Scientist: The target is an acylphosphatase from Gammaproteobacteria. The binder, a nanobody, sits against a helix and a neighbouring strand.

Target: MESSQYIFVVSGVVQCVGFRYHTSRQAQAMGLSGYAKNLNDGRVEVLAVGESQQIEKLHAWLNIGPSSAIVDNVDMHQVKDSERQDVRVGTFKIL

Starting design: QVQLVESGGGLVQAGGSLRLACIASGRTFRIKQMAWFRQAPGKEREFVAAIRLSDGSTYYGESVKGRFTISRDNAKNTVYLQMNRLKPEDTAVYFCAASFATFSSYSDEEVYYFWGQGTQVTVSS

In silico complex, binder last:
């Protein structure tokens, strides 16, 4: 099984509404590593590392989010091998 | 966020045709992919067909390829399933499903967060 690395950028009312916390819980349940980070412009950046099928499930969930959030858009970008970030397997950080 | 309502089910003789419709309401501008699944009594839910709304790409389960056609209207609020050459084994409740993103795993029901109540299709021999 090959590990994939994707970055998602989530737009909407997604900061200060528990979005990063709930994202971390979903990602951990799916066996994914990475992070959820607040951006200065109000968006949330999510790095997901792991199995492609699990990353697709996280992608589907990110388009919904927790009930406290309003998700307007999720941009997706696969990270090239030359740009891959080192992440500790089994960790999902809130930044 | 999205409500889906299926229609067009009914009783039909083997070899016949039916056309199902699925009408979406609510935050329909977010919908990027729609699909049909079906479930026969005592069986697991089975993928039937999917359509990616951005480019019109269509995908089919092996058991229906060549007989069923998924399509949409220009407003993307309605998708159809044209079912031709129906067989008794097509008897099932047919469910419409929708997602806010497109997926290569188009046949995985876990990527669809919105579901209709289903419409019964019965094919008599």
């Amino acid at each position: 099984m090959e590990s994939s690395q994707y970055i998602f950028v989530v737009s909407g009312v997604v900061q200060c509404v528990g979005f990063r916390y709930h994202t971390s819980r979903q990602a951990q349940a799916m066996g994914l590593s990475g992070y959820a980070k607040n951006l200065n412009d109000g968006r949330v950046e999510v790095l997901a590392v792991g199995e492609s099928q699990q990353i697709e499930k996280l992608h589907a969930w990110l388009n919904i989010g927790p009930s406290s959030a309003i998700v307007d858009n999720v941009d997706m970008h696969q990270v090239k091998d030359s740009e891959r970030q080192d992440v500790r397997v089994g960790t999902f950080k809130i930044l | 966020q999205v409500q889906l309502v299926e229609s067009g089910g009914g009783l039909v003789q083997a070899g016949g045709s039916l056309r199902l419709a699925c009408i979406a309401s609510g935050r329909t501008f977010r919908i990027k992919q729609m699909a049909w699944f079906r479930q026969a009594p005592g069986k697991e839910r089975e993928f039937v067909a999917a359509i990616r709304l951005s480019d019109g790409s269509t995908y089919y389960g092996e058991s229906v390829k060549g007989r069923f056609t998924i399509s949409r209207d220009n407003a993307k609020n309605t998708v159809y399933l044209q079912m031709n050459r129906l067989k008794p084994e097509d008897t099932a409740v047919y469910f419409c499903a929708a997602s806010f993103a497109t997926f290569s795993s188009y046949s995985d029901e876990e990527v669809y967060y919105f579901w209709g109540q289903g419409t019964q299709v019965t094919v008599s021999s």

What holds them together?

Colleague: The binder's CDR3 covers the target helix from Glu56 to Ile64, while CDR1 reaches the strand at Val71 and Asp72. Numbering is sequential along each chain, not an antibody scheme. All structures and binding changes here are computed, not measured.

Scientist: Phe100 in CDR3 rests against the target's Asn63 and Ile64. Is the binder predicted to bind better with Phe100 to Gly?

Colleague: No, far worse, and no reliable bound structure emerges. Glycine probably leaves Ile64 uncovered and makes the loop floppier.

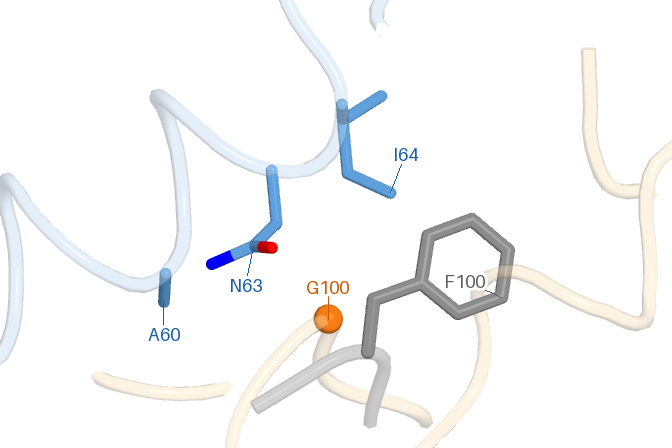
Phe100 to Gly near Ala60, Asn63 and Ile64, with the old side chain gray, the new residue orange and target residues blue. Each close-up shows one of several predicted models, with close polar atoms joined by dashes; the text follows the consensus of the predictions, so the two can differ.

Scientist: Ser105 in CDR3 hydrogen-bonds to the target's Glu56 through backbone and side chain. Up, down or flat: how does Ser105 to Thr affect predicted binding?

Colleague: Flat. Threonine keeps those bonds and adds contact with Gln53 and Glu56. The shared hydroxyl seems more useful than the extra methyl. Serine stays.

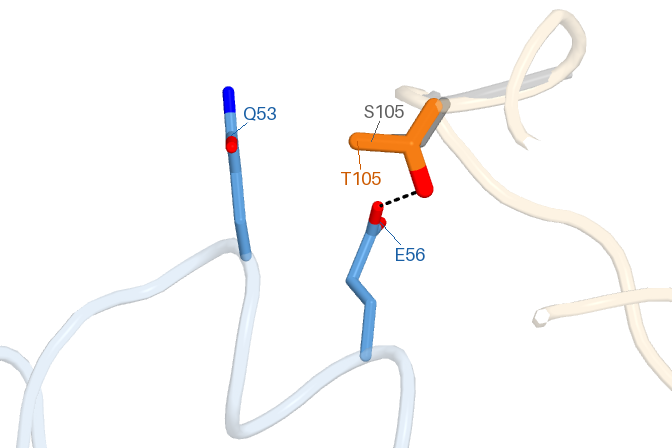
Ser105 to Thr, with the target's Gln53 and Glu56.

Scientist: Arg30 in CDR1 hydrogen-bonds to the target's Asn63 and the backbone of Val71. Does Arg30 to Ser give better predicted affinity than the parent sequence?

Colleague: No, much poorer, with no dependable placement on the target. Serine is presumably too short to bridge helix and strand.

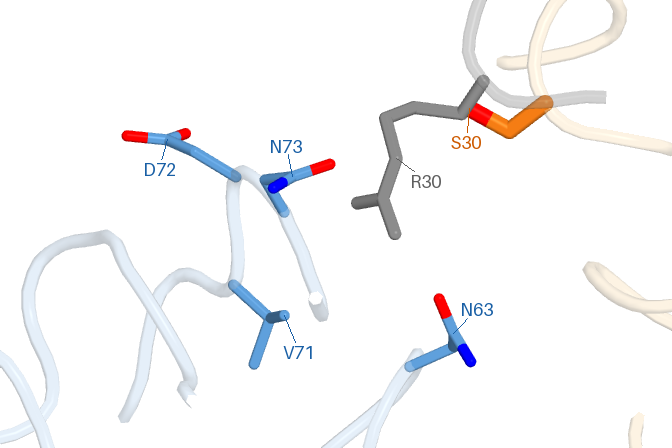
Arg30 to Ser, with the target's Asn63, Val71, Asp72 and Asn73.

Scientist: Ala101 in CDR3 lies against the target's His59. Assume Ala101 to Pro is introduced. Is binding predicted to drop?

Colleague: Yes, it is. Proline touches both His59 and Asn63, but the binder's Arg27 loses its hydrogen bond to the Val71 backbone. The rigid ring may shift how the binder sits.

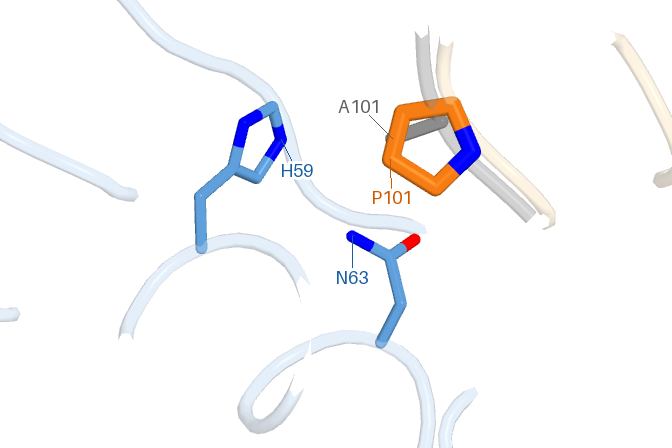
Ala101 to Pro, with the target's His59 and Asn63.

Scientist: Take the same alanine against His59. Tell me whether the Ala101 to Val variant gains or loses predicted affinity.

Colleague: It loses heavily, and the complex cannot be modelled with confidence. Together with proline, that suggests little room beyond a methyl group. The starting design remains the parent sequence.

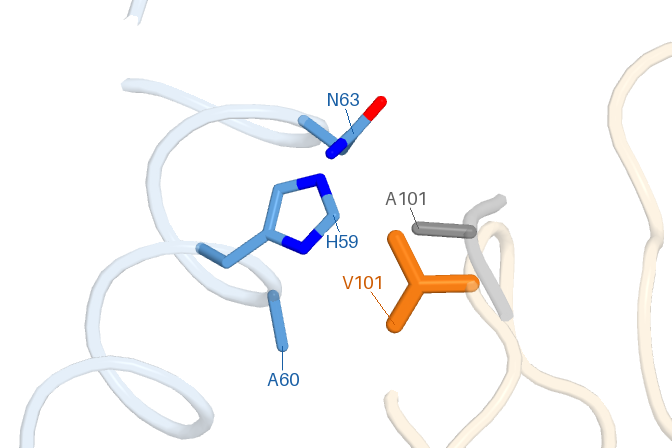
Ala101 to Val, with the target's His59, Ala60 and Asn63.

Scientist: Phe103 in CDR3 contacts the target's Glu56, His59 and Ala60. Judge the Phe103 to Leu variant: does predicted binding drop?

Colleague: No, it climbs, and the edit joins the parent sequence. Leucine stays against Glu56 and His59 but eases off Ala60. The contacts alone don't explain the gain, though a smaller hydrophobic group may fit the helix more comfortably.

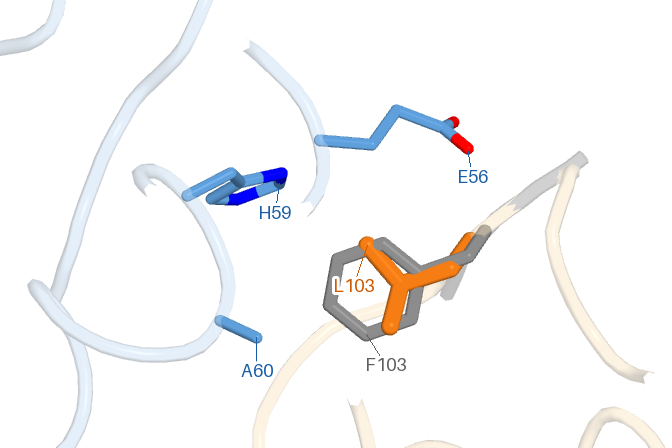
Phe103 to Leu, with the target's Glu56, His59 and Ala60.

Scientist: Tyr113 in CDR3 covers the target's Ala60, Trp61 and Ile64. Is binding predicted to be better with Tyr113 to Asn?

Colleague: No, worse. Asparagine hydrogen-bonds to the Ala60 backbone and still touches Ile64, and the binder's Glu110 gains packing against Lys57. But the Trp61 contact goes, and this nonpolar patch probably prefers a broad ring. Tyrosine stays.

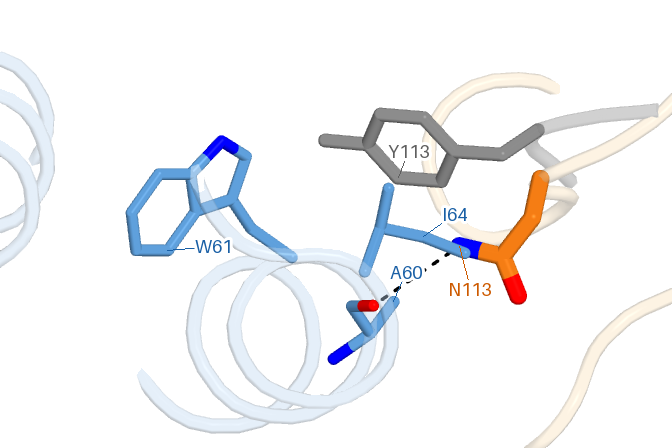
Tyr113 to Asn, with the target's Ala60, Trp61 and Ile64.

Scientist: In CDR3, Thr102 grazes the target's His59, and Val111 leans on Lys57. With Thr102 to Ser and Val111 to Leu together, is predicted binding up, down or flat?

Colleague: Up, so both carry forward. Ser102 only brushes Glu56 and His59, while Leu111 lies against Glu56 and Lys57. Meanwhile the binder's Leu103 loses its packing on His59, and Ser104 its side-chain bond to Glu56. Leucine may cover the carbon stems of those charged residues well, but neither edit can be credited alone.

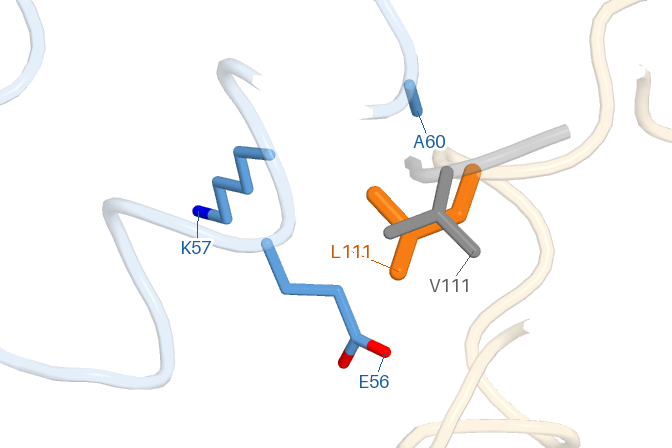
Val111 to Leu, with the target's Glu56, Lys57 and Ala60.

Scientist: Arg30 now hydrogen-bonds to the target's backbone at Asn63, Val71 and Asp72 and to the Asn63 side chain, and it rests on Asp72. Does Arg30 to Leu improve on the parent sequence's predicted affinity?

Colleague: No, it falls far short. Only the packing against Asp72 survives. Leucine's side chain cannot donate hydrogen bonds, which likely leaves the target's carbonyls without a partner.

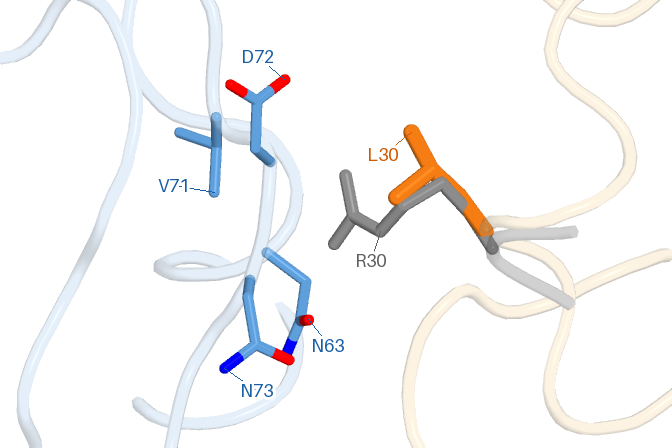
Arg30 to Leu, with the target's Asn63, Val71, Asp72 and Asn73.

Scientist: Suppose that same arginine, linking Asn63 to the strand, undergoes Arg30 to Asn. Is binding predicted to drop?

Colleague: Yes, sharply. Asparagine bonds to the Asp72 backbone but misses Asn63 and Val71. Polarity without arginine's reach and charge appears insufficient, so Arg30 stays.

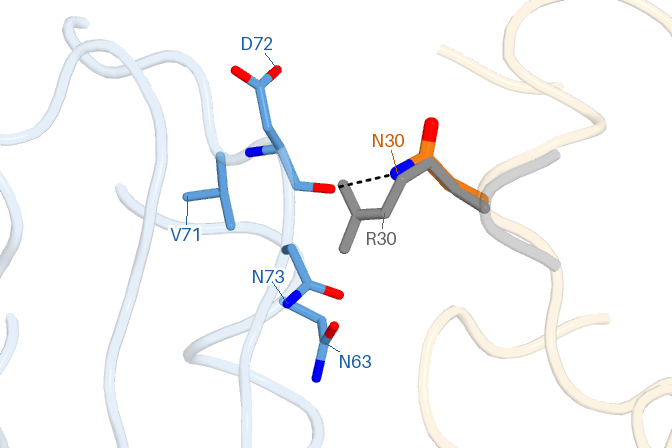
Arg30 to Asn, with the target's Asn63, Val71, Asp72 and Asn73.

Scientist: Glu110 in CDR3 is only lightly touching the target's Lys57 at this point. Does the Glu110 to Asp variant gain or lose predicted affinity?

Colleague: Neither; it is about unchanged. The shorter aspartate makes no lasting contact with the target, suggesting this charge pairing contributes little. Glutamate is kept.

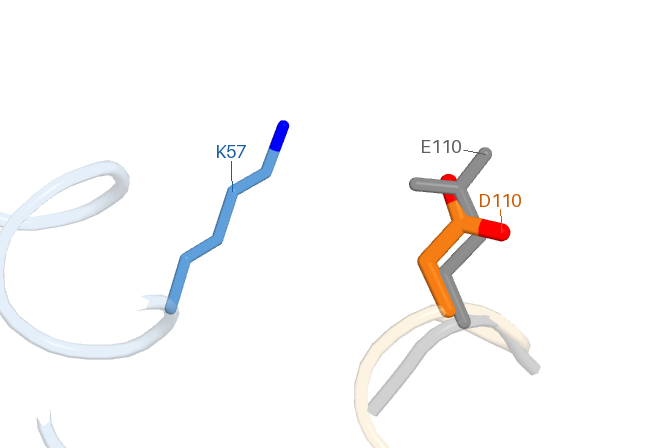
Glu110 to Asp, with the target's Lys57.

Scientist: Ala101 still sits against the target's His59, and Ser102 skims Glu56 and His59. Judge Ala101 to Trp with Ser102 to Asp: does predicted binding drop?

Colleague: Yes, steeply, with no trustworthy bound structure, so neither is kept. Tryptophan may crowd the helix, consistent with the other edits at 101, and aspartate may repel Glu56. Their effects cannot be separated.

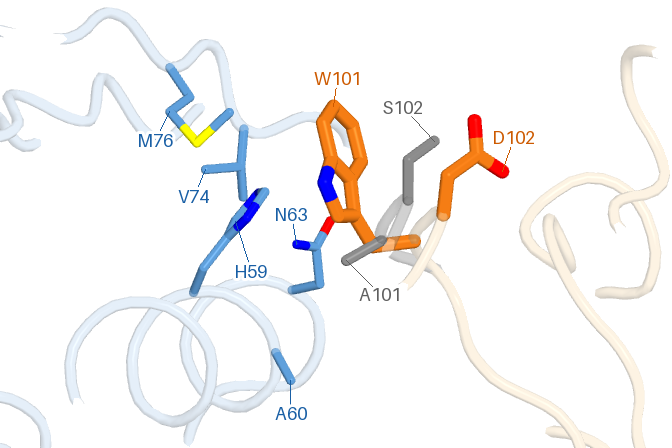
Ala101 to Trp and Ser102 to Asp, with the target's His59, Ala60, Asn63, Val74 and Met76.

Scientist: Ser104 in CDR3 holds the target's Glu56 through a backbone hydrogen bond. Is the binder predicted to bind better with Ser104 to Trp?

Colleague: Yes, better, and it enters the parent sequence. The backbone bond remains, and the ring settles against the target's Tyr6, Ser52, Glu56 and Met76. Burying that extra surface probably outweighs the binder's Leu103 losing its packing on Glu56.

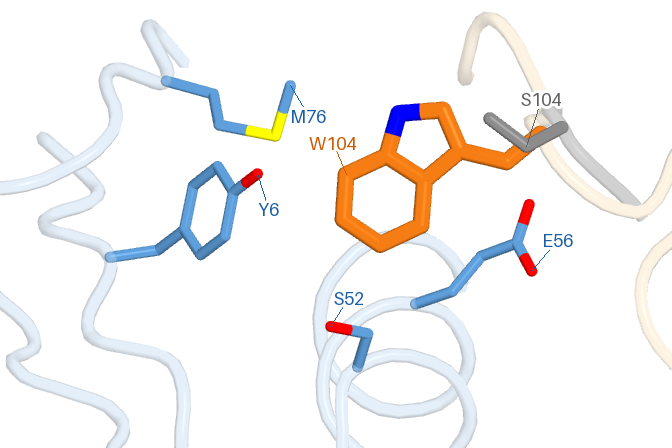
Ser104 to Trp, with the target's Tyr6, Ser52, Glu56 and Met76.

Scientist: Arg30 keeps its bonds to the target's Asn63, Val71 and Asp72. Up, down or flat: what does Arg30 to Tyr do to predicted binding?

Colleague: Down, a long way. Tyrosine lies against Asp72 and hydrogen-bonds to it, but the backbone bonds and the link to Asn63 vanish. A lone hydroxyl apparently cannot replace arginine's charged fan of donors.

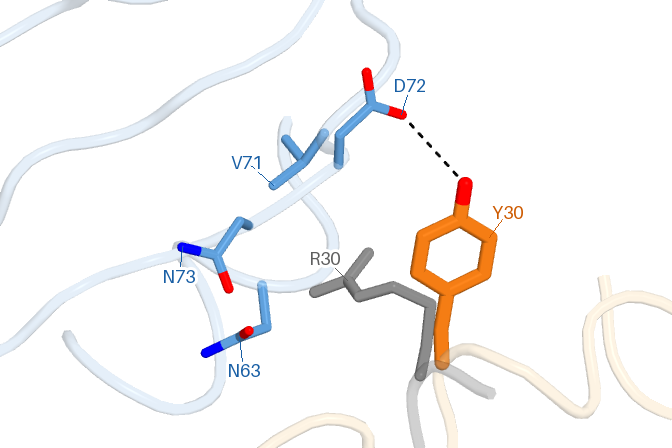
Arg30 to Tyr, with the target's Asn63, Val71, Asp72 and Asn73.

Scientist: Leu111 lies across the target's Glu56 and Lys57. Does Leu111 to Ile give better predicted affinity than the parent sequence?

Colleague: No, far poorer. Isoleucine loses both contacts and merely grazes Ala60. It matches leucine in size but branches nearer the backbone, so shape is the likely cause. Leucine stays.

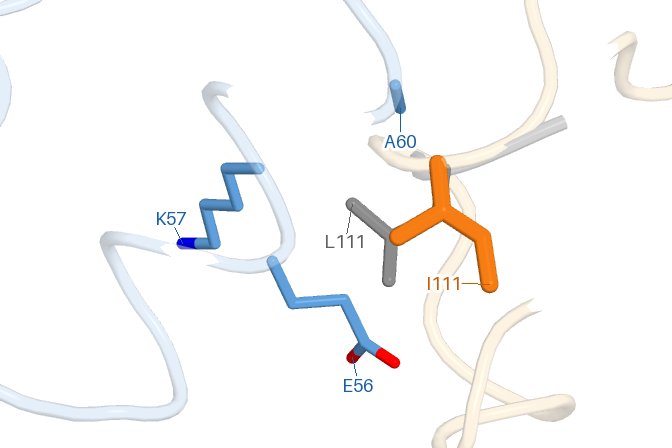
Leu111 to Ile, with the target's Glu56, Lys57 and Ala60.

Scientist: Phe100 still rests on the target's Asn63 and Ile64, while Leu103 has only faint contact with Glu56 and Ala60. Assume Phe100 to Thr and Leu103 to Tyr are introduced. Is binding predicted to drop?

Colleague: Yes, greatly, and no convincing complex emerges. Losing the ring at 100 would fit the glycine result, and a ring at 103 was already less favoured than leucine, so either edit or both could be responsible.

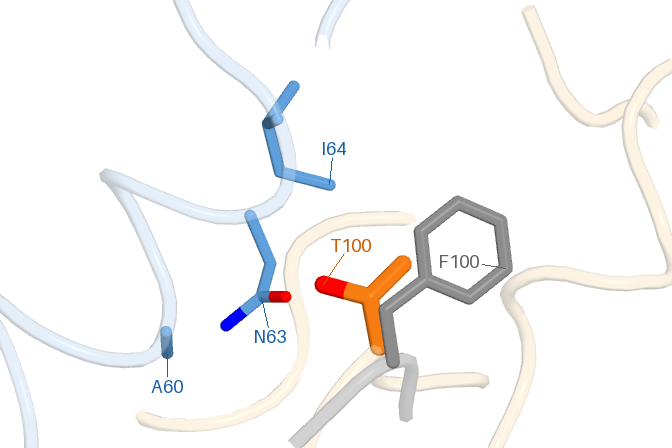
Phe100 to Thr, with the target's Ala60, Asn63 and Ile64.

Scientist: Which design comes out best overall?

Colleague: The one carrying Thr102 to Ser, Phe103 to Leu, Ser104 to Trp and Val111 to Leu. It is predicted to bind far better than the start, with a confidently modelled interface.

Final design: QVQLVESGGGLVQAGGSLRLACIASGRTFRIKQMAWFRQAPGKEREFVAAIRLSDGSTYYGESVKGRFTISRDNAKNTVYLQMNRLKPEDTAVYFCAASFASLWSYSDEELYYFWGQGTQVTVSS

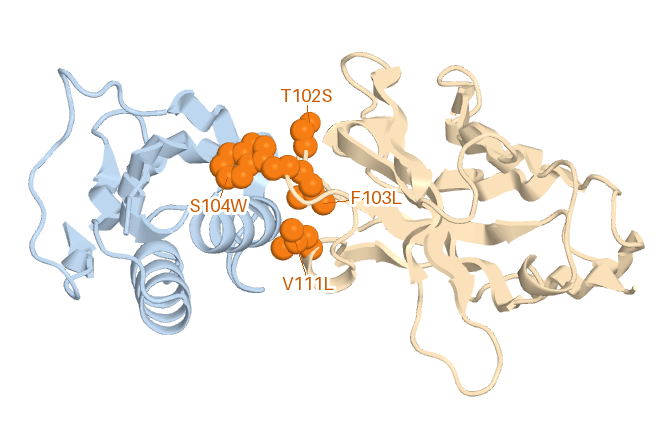
The whole final complex, with the target pale blue, the binder pale orange and side chains that differ from the start as orange spheres.

Scientist: So what does this target want from a binder?

Colleague: In CDR1, the predictions favour arginine at 30, long enough to bond with both the target's helix and its strand. Arg27 also bonds to Val71 and pairs with Asp72, though no variant tests it.

In CDR3, they favour aromatic rings at 100 and 113 over the target's Ile64 patch, which the untested Phe114 also touches. They prefer tryptophan at 104 against Tyr6 and Met76, leucine at 111 across Glu56 and Lys57, and leucine over phenylalanine at 103. Serine or threonine at 105 holds Glu56, and either acid serves at 110, although Glu110 forms a salt bridge with Lys57 in the final model.

They argue against replacing Arg30, enlarging Ala101, stripping the rings from 100 or 113, and putting isoleucine at 111.